The surface to picture is a patch of short strands and the loops beside them, a mix of polar, charged and hydrophobic side chains. It belongs to our target, a ferrous iron transporter FeoA-like domain-containing protein from Acetoanaerobium, and the binder covering it is an antibody Fv. All the structures and binding effects here are computed by a model, and none is measured.

Here is the target: MPLSMVSSNQEVTISDVIASAELKQKLMNMGFTKGCKLYVLQGLTKGSIMVKVRDSKVVLNASTAHKIQCS

And here is the starting antibody: VH: QVQLVQSGAEVKKPGSSVKVSCKASGYTFTKFPINWVRQAPGQGLEWMGRIIISLDSTDYNGKFKGRVTITADKSTSTAYMELSSLRSEDTAVYYCARDDDNGNVAGYWGQGTLVTVSS VL: DIVMTQTPLSLPVTPGEPASISCRSSKSVVDTNGIYNFYWYLQKPGQSPQLLIYQASNRASGVPDRFSGSGSGTDFTLKISRVEAEDVGVYYCAQLYLGTLTFGGGTKVEIK

The predicted pose of the binder on its target:
Amino acid sequence: MPLSMVSSNQEVTISDVIASAELKQKLMNMGFTKGCKLYVLQGLTKGSIMVKVRDSKVVLNASTAHKIQCS
Amino acid sequence: QVQLVQSGAEVKKPGSSVKVSCKASGYTFTKFPINWVRQAPGQGLEWMGRIIISLDSTDYNGKFKGRVTITADKSTSTAYMELSSLRSEDTAVYYCARDDDNGNVAGYWGQGTLVTVSS
Amino acid sequence: DIVMTQTPLSLPVTPGEPASISCRSSKSVVDTNGIYNFYWYLQKPGQSPQLLIYQASNRASGVPDRFSGSGSGTDFTLKISRVEAEDVGVYYCAQLYLGTLTFGGGTKVEIK
């Protein structure tokens, strides 16, 4: 399930990042790697989603969030 | 069954610290966040913060200006809330609460811990 | 900061009569799945709070069907179709927004 479809107050695990090599590297540098846990603070609202990765709050646009597959 | 059992009542002096414990049982401790909520006598509920145990990540109510520290000990399935620089207005019942299985906040509550701050 | 305003502050009721509690939030938050992170809790005398309603309108496990939640946007209502003596206590609304939980000031329901 893409991260863009995950509701608020849910924990998920990244199963894949399906993006260009450049974007994939940027996401990996921010902690979005296969097997990493995320916590959705605010589900997709007005084109943005807010998550916790490690101890950092990260805002992603809908397009980017859609490229992160979760289980 | 899910249980949250808190430490006993405490009487503290102004300027000191208190550390309240919340022992969890009946579930996998790391799967669900623990929230801390307090209630001053005759007053409403006030959220203090929470710990997302699986991420070892905390969120705090900024009202407390860094006086609150929330931690968890995975080996004992126990969450802790420490409040420093105590004042008389910190006299309250302190609750821990676990999100429910569906991610609804504070679905299970501990019995509460009375902390009295008196000079 | 979110401000949650409950009305009334005190609600004396006659057993068997309906009761209604309003809560207004300074901000409306619904995700693209149509889910409000809005809750109702009851604190009976001498007890810890208990979850009554989640996601604005869903009853928590074990909550009688005389309790119903409704609302959208910034305006939410808890109704008790026929108040029973065991329903006395303080009712709190709450909203989760960007990881922060905010409670309303409470509504004390008591038998008159």

I mark the antibody's residues HC for heavy chain and LC for light chain, numbered sequentially along each chain; residues without a prefix are the target's.

In the starting model, HC Pro33 and HC Ile52 rest against Tyr39. CDR-H2 runs past Glu11, Lys52, Asp55 and Lys57, while the CDR-H3 backbone hydrogen-bonds to Asn9 and Gln10. CDR-L1 reaches Ser7, Ser8, Gly43 and Leu44, and CDR-L3 meets Gln42 and Met50. Each mutant is built on the best design so far, the parent sequence, and compared with it.

We begin with aspartate in place of HC Leu55 and tryptophan in place of HC Asp59. For binding to the target, the pair is predicted to be very harmful. In the parent, the leucine lies against Lys52 and the aspartate forms salt bridges with Lys52 and Lys57. The model cannot place the mutant with confidence. Losing a hydrophobic contact and a charge partner together could be responsible, but we cannot divide the blame.

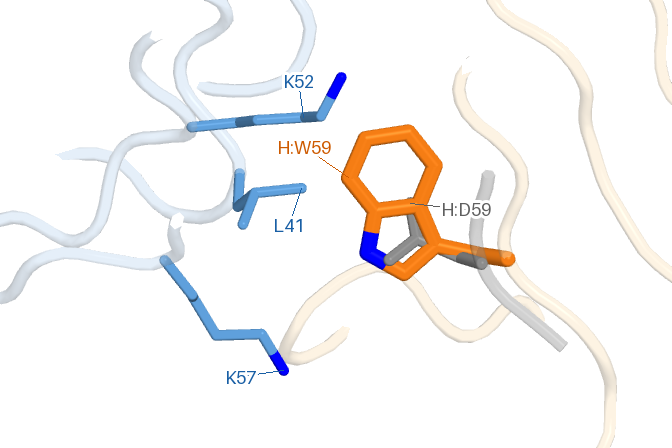
Tryptophan in place of HC Asp59, near Leu41, Lys52 and Lys57, with the old side chain gray, the new one orange and target residues blue. Each close-up shows one of several predicted models, with close polar atoms joined by dashes; a bond that most other predictions lack is treated as absent in the text.

Next come glutamate in place of HC Leu55 and glycine in place of HC Ser57. Computed affinity turns out far lower. The serine hydrogen-bonds to Lys52 and Asp55, which glycine has no side chain to do, and the leucine's contact with Lys52 is again at stake. No reliable complex emerges, so an acid near that lysine is apparently no guarantee of a useful pairing.

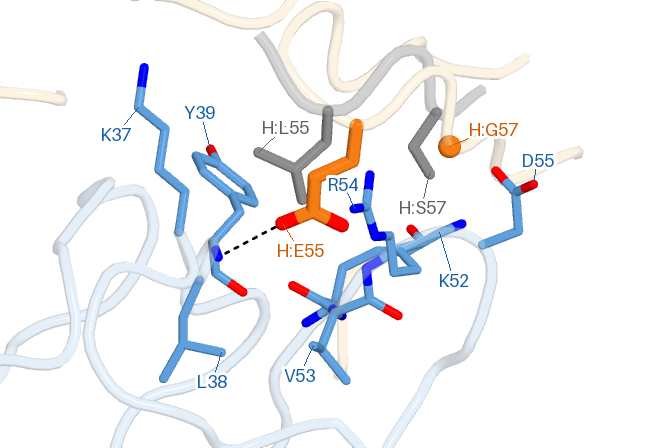
Glutamate in place of HC Leu55 and glycine in place of HC Ser57, with Lys37, Tyr39, Lys52 and Asp55.

With glutamate in place of HC Asp99 and proline in place of HC Gly103, the prediction is a looser binder than the parent sequence. The longer acid gains a hydrogen bond to Tyr39, as does HC Arg50, but the proline loses the glycine's backbone bond to Asn9. Proline has no amide hydrogen and restricts the backbone, which may outweigh those gains, though neither mutation is tested alone.

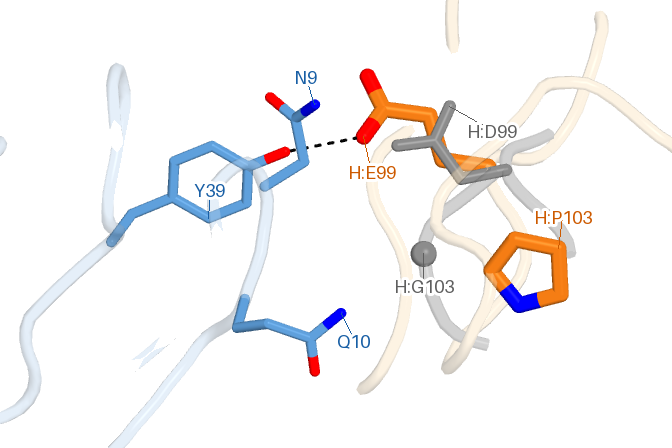
Glutamate in place of HC Asp99 and proline in place of HC Gly103, with Asn9, Gln10 and Tyr39.

Taken alone, leucine in place of LC Tyr97 may well bind as tightly as the parent sequence, by the model's estimate. Either side chain only grazes Gln42. HC Ser57 stops nestling against Lys52, and LC Asp31 against Gly43, without apparent cost.

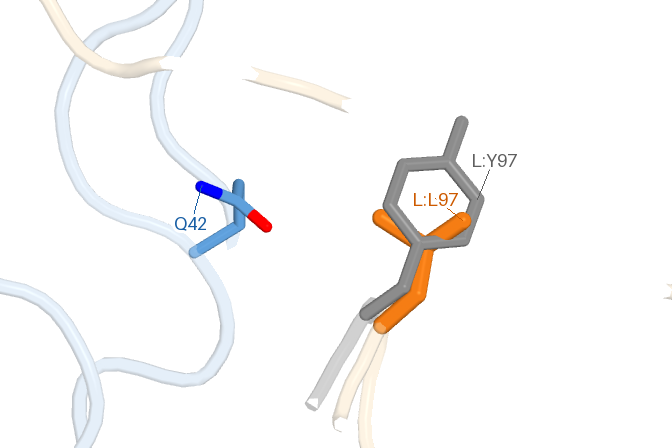
Leucine in place of LC Tyr97, beside Gln42.

Tyrosine in place of HC Asp59 is expected to lower affinity. The ring lies against Leu41, Lys52 and Lys57, but the salt bridges go, along with the hydrogen bonds from HC Ser57 to Lys52 and Asp55. New bonds from HC Arg50 to Tyr39 and from LC Asp31 to Ser8 do not make up the difference. I infer that these lysines prefer a negative partner to extra bulk.

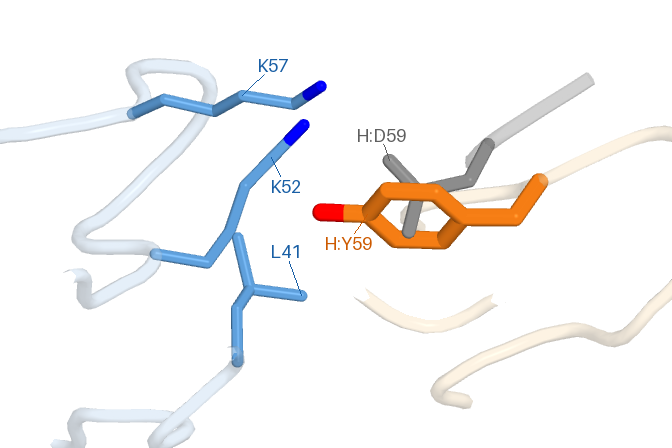
Tyrosine in place of HC Asp59, with Leu41, Lys52 and Lys57.

For binding, aspartate in place of HC Asn104 is predicted to be harmful. Neither residue keeps a consistent contact with the target, so the contacts leave this result unexplained.

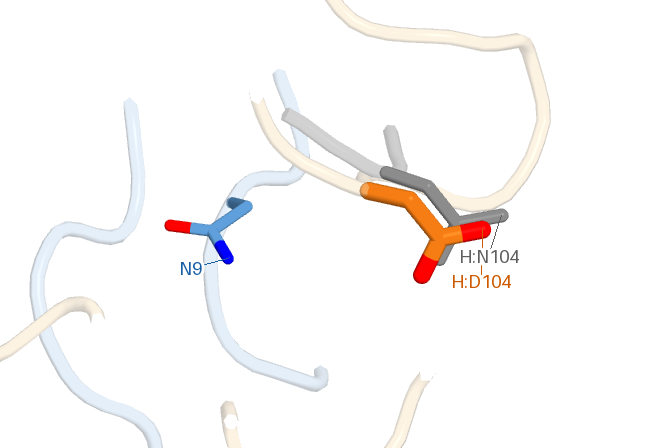
Aspartate in place of HC Asn104, near Asn9.

After valine in place of HC Asp59 and alanine in place of LC Leu96, modelled affinity comes out much lower. Valine cannot form the salt bridges to Lys52 and Lys57, and alanine shortens a side chain that just brushes Asn9. The complex is too uncertain to read. This fits a need for the acid, although the LC mutation may contribute.

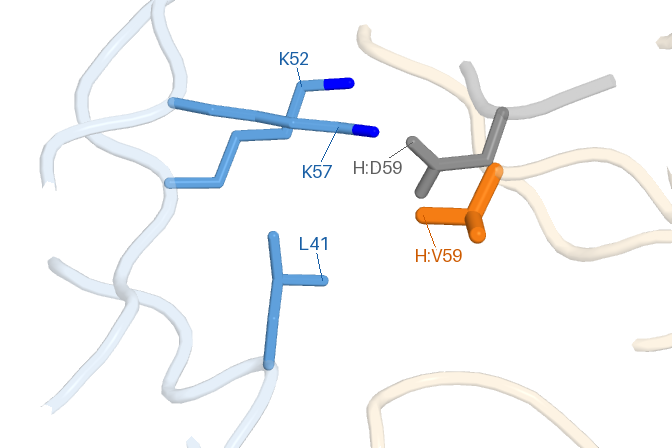
Valine in place of HC Asp59, with Leu41, Lys52 and Lys57.

With asparagine in place of HC Ser57, the model points to a looser binder. The serine sits snugly against Lys52 and Asp55 and hydrogen-bonds to both. Asparagine is also polar, yet the mutant finds no dependable placement, so perhaps the space is too small for it.

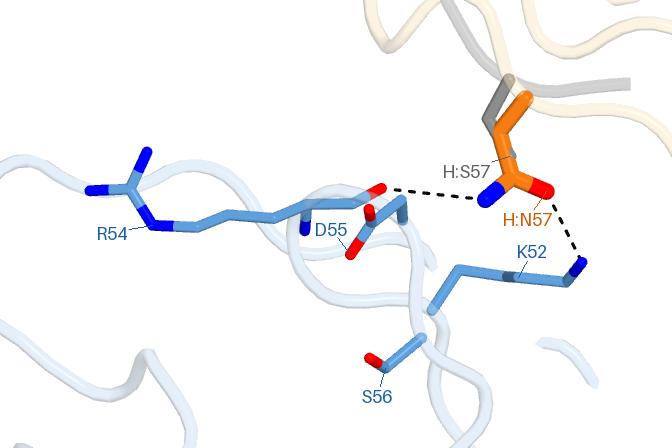
Asparagine in place of HC Ser57, with Lys52, Arg54, Asp55 and Ser56.

On its own, isoleucine in place of LC Val30 may well match the parent sequence in predicted affinity. Both residues make only glancing contact with Thr45, and the extra carbon seems to find nothing new at this edge of the interface.

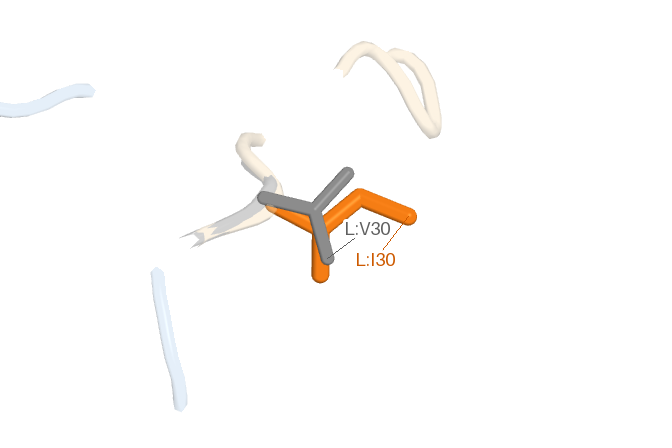
Isoleucine in place of LC Val30, with no target residue close enough to be drawn.

Valine in place of HC Leu55 is expected to reduce affinity. The shorter side chain touches Lys37 and no longer Lys52. Lysine has a long hydrocarbon stem, and leucine may have the reach to cover that of Lys52. This would also fit the mutants with acids here, which offer less hydrophobic surface.

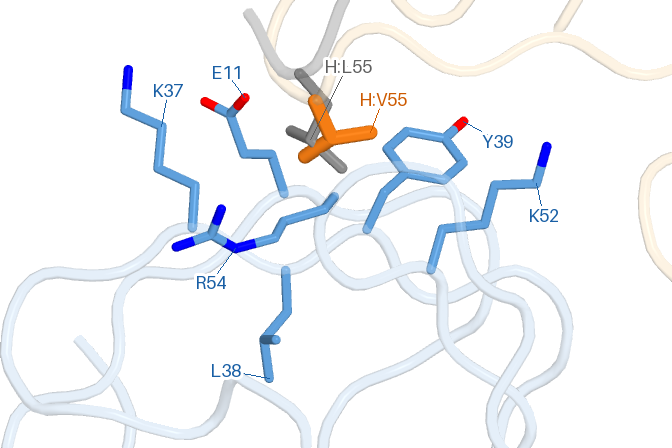
Valine in place of HC Leu55, with Glu11, Lys37, Tyr39 and Lys52.

For binding, arginine in place of HC Ser54 is computed to be detrimental. The serine's hydrogen bond to Glu11 becomes a salt bridge, but the arginine also brings its positive charge close to Lys37. Across the interface, LC Asp31 leaves Gly43 and LC Asn33 loses its bond to Ser7. Repulsion or bulk probably cancels what the salt bridge offers, so look at a partner's neighbours before adding a charge.

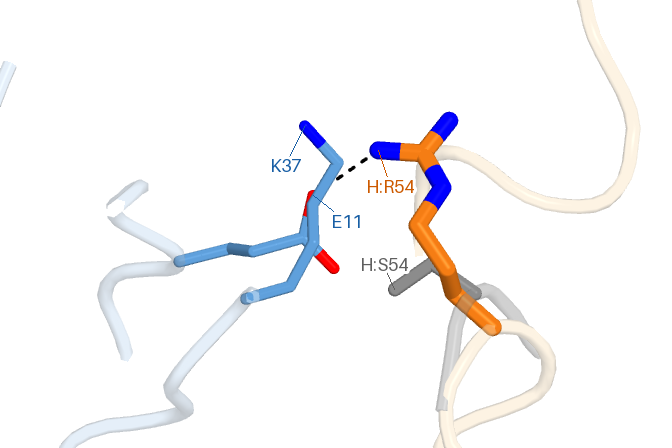
Arginine in place of HC Ser54, with Glu11 and Lys37.

Predicted affinity with phenylalanine in place of LC Tyr97 is essentially unchanged. The ring still only skims Gln42. Together with the leucine mutant, this suggests that neither the hydroxyl nor the aromatic ring matters much in this parent.

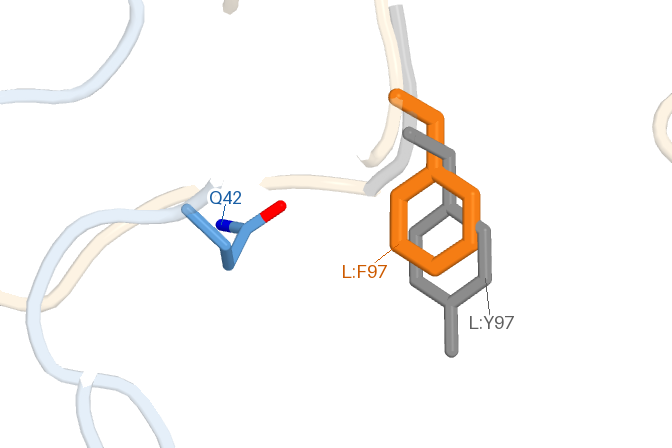
Phenylalanine in place of LC Tyr97, beside Gln42.

With glutamate in place of HC Arg50, we likely have a far looser binder, according to the model. The arginine touches Tyr39 and Leu41 only lightly, yet reversing its charge leaves no trustworthy complex. Such slight contacts do not explain so large an effect. Possibly the arginine helps organize the antibody's own loops, where HC Asp59 and HC Asp99 are negatively charged.

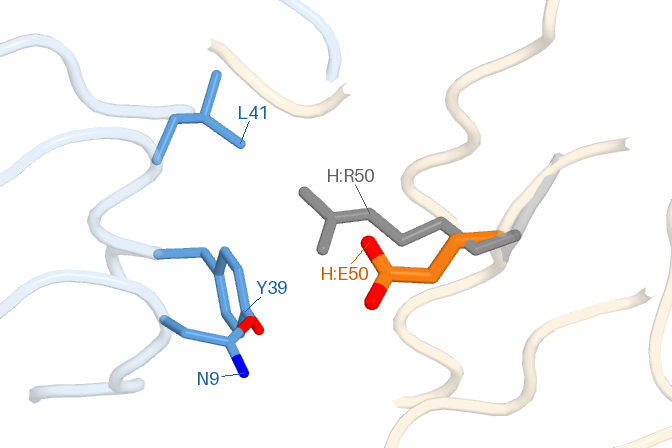
Glutamate in place of HC Arg50, laid onto the parent's pose, with Asn9, Tyr39 and Leu41.

By itself, alanine in place of LC Leu98 may well bind more tightly than the parent sequence, the model predicts. The leucine lies against Gln42 and Met50. Alanine keeps the Met50 contact, and neighbouring LC Tyr97 now settles against Gln42, although LC Asn33 loses its bond to Ser7. The smaller side chain probably lets CDR-L3 sit closer. This mutant becomes the parent sequence.

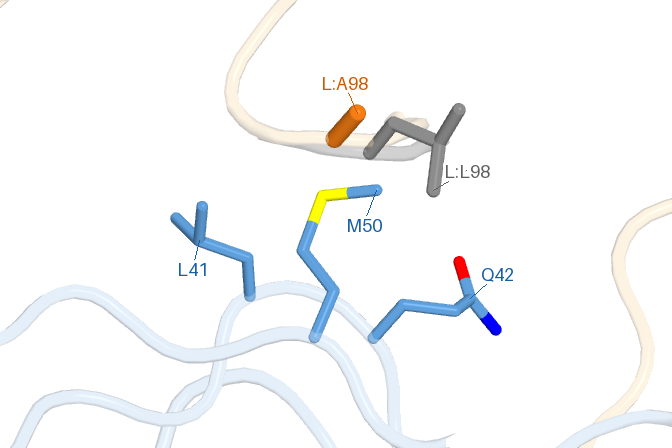
Alanine in place of LC Leu98, with Leu41, Gln42 and Met50.

Alanine in place of HC Ser57, together with asparagine in place of HC Gly103, is expected to raise affinity. Alanine gives up the serine's hydrogen bonds but fits against Lys52 and Asp55, and HC Leu55 spreads onto Glu11, Lys37 and Leu38. The asparagine loses the glycine's bond to Asn9 and holds no lasting contact. Also gone are the salt bridge from HC Asp59 to Lys57 and the backbone bonds from HC Asn102 to Gln10 and from LC Thr32 to Leu44. Closer packing of CDR-H2 may outweigh these losses, but neither mutation can take the credit alone. We carry both forward.

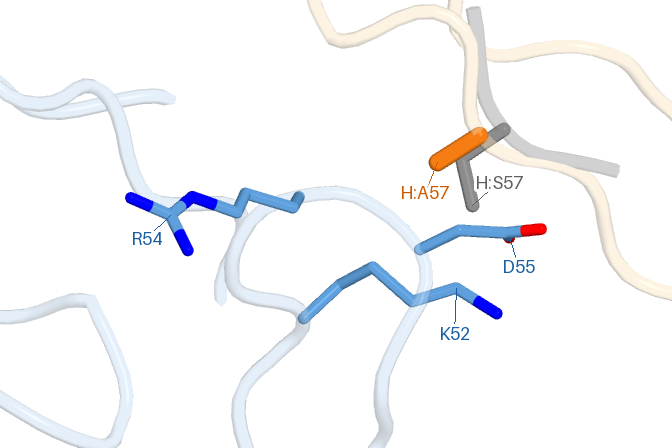
Alanine in place of HC Ser57, with Lys52, Arg54 and Asp55.

For binding, alanine in place of HC Pro33 with leucine in place of HC Asn104 is predicted to be strongly harmful. The alanine loses the proline's contact with Tyr39. In this parent, HC Asn104 rests against Asn9 and hydrogen-bonds to its backbone, whereas leucine keeps only a bond through its own backbone. HC Leu55 also withdraws from Lys37 and Leu38. HC Arg50 gains bonds to Asn9 and Tyr39, and LC Thr32 regains its backbone bond to Leu44, so the lost packing is a plausible cause, from either mutation or both.

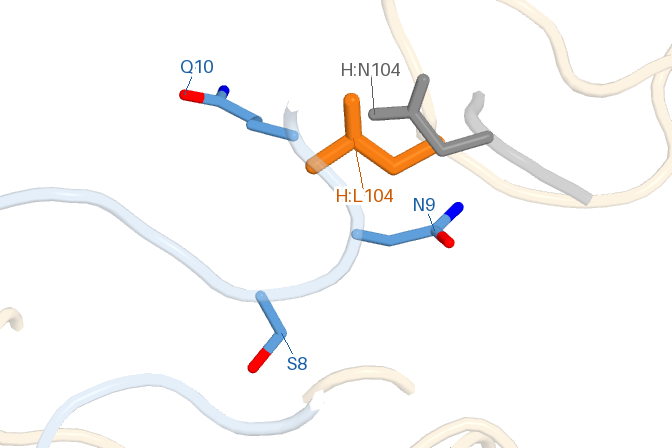
Leucine in place of HC Asn104, with Ser8, Asn9 and Gln10.

Computed affinity following proline in place of HC Val105 turns out higher. The valine has no regular contact and the proline scarcely reaches Asn9, but their surroundings differ. HC Arg50, HC Asp99 and the backbone of HC Asn103 now hydrogen-bond to Asn9, while HC Asn104 lets go of it and HC Leu55 leaves Leu38. The proline presumably holds CDR-H3 in a shape that gathers polar groups around Asn9. This is our new parent sequence.

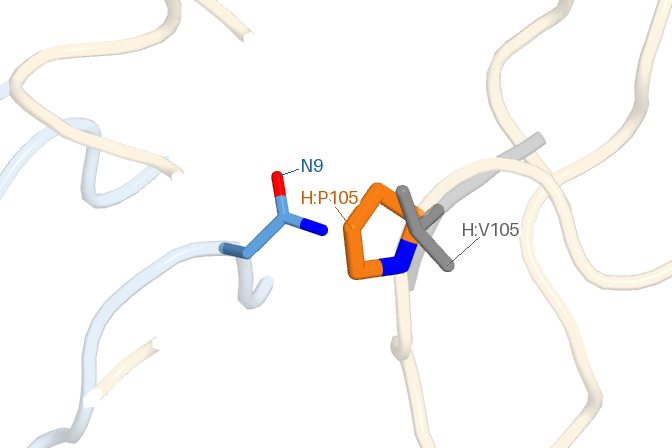
Proline in place of HC Val105, near Asn9.

With serine in place of LC Thr32, the predicted binding is on par with the parent sequence. Both residues hydrogen-bond to the Leu44 backbone, including through their own backbones, and serine also rests against Leu44. The threonine's methyl group seems dispensable, and the parent stays as it is.

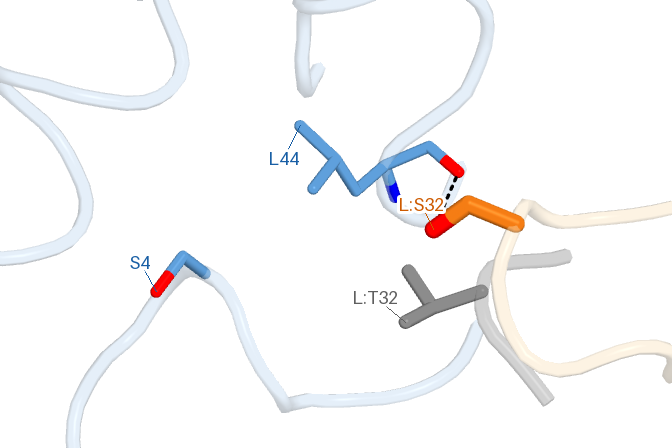
Serine in place of LC Thr32, with Ser4 and Leu44.

The best design, then, has alanine in place of LC Leu98, alanine in place of HC Ser57, asparagine in place of HC Gly103 and proline in place of HC Val105. Its interface is modelled with confidence, and it is predicted to bind far better than the starting antibody.

Here is its sequence: VH: QVQLVQSGAEVKKPGSSVKVSCKASGYTFTKFPINWVRQAPGQGLEWMGRIIISLDATDYNGKFKGRVTITADKSTSTAYMELSSLRSEDTAVYYCARDDDNNNPAGYWGQGTLVTVSS VL: DIVMTQTPLSLPVTPGEPASISCRSSKSVVDTNGIYNFYWYLQKPGQSPQLLIYQASNRASGVPDRFSGSGSGTDFTLKISRVEAEDVGVYYCAQLYAGTLTFGGGTKVEIK

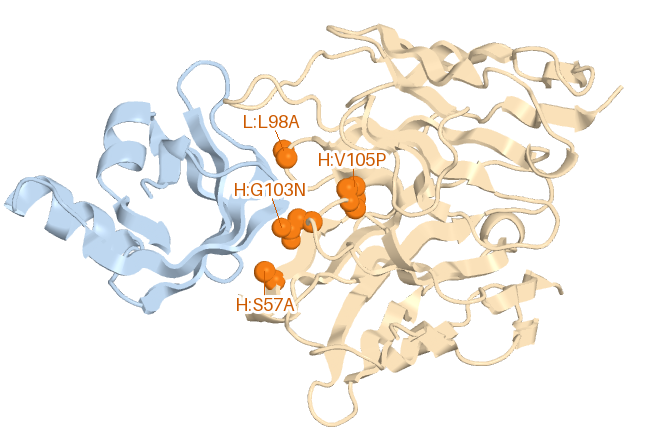
The whole final complex, with the target pale blue, the binder pale orange and side chains that differ from the start as orange spheres.

So what does this target want? Around Lys52, the predictions favor an acid at HC 59, a leucine at HC 55 that also covers Glu11 and Lys37, and a small residue at HC 57, where alanine succeeds as part of a pair. They favor serine over arginine at HC 54, facing Glu11. Tyr39 is covered by the hydrophobic HC Pro33 and HC Ile52, though neither is tested alone. Asn9 is best served by hydrogen bonds from HC Arg50, HC Asp99 and the HC Asn103 backbone, with proline at HC 105 apparently shaping the loop. On the light chain, the predictions favor a small side chain at LC 98, beside Gln42 and Met50, and accept either threonine or serine at LC 32, bonding to the Leu44 backbone. LC 30 and LC 97 tolerate the hydrophobic substitutions tried.

They argue against removing the charge at HC 59, reversing it at HC 50, shortening HC 55, enlarging HC 57, putting an acid at HC 104 or bringing a positive charge close to Lys37. Across this surface, they appear to reward close fit and loop shape more than any one added hydrogen bond or salt bridge.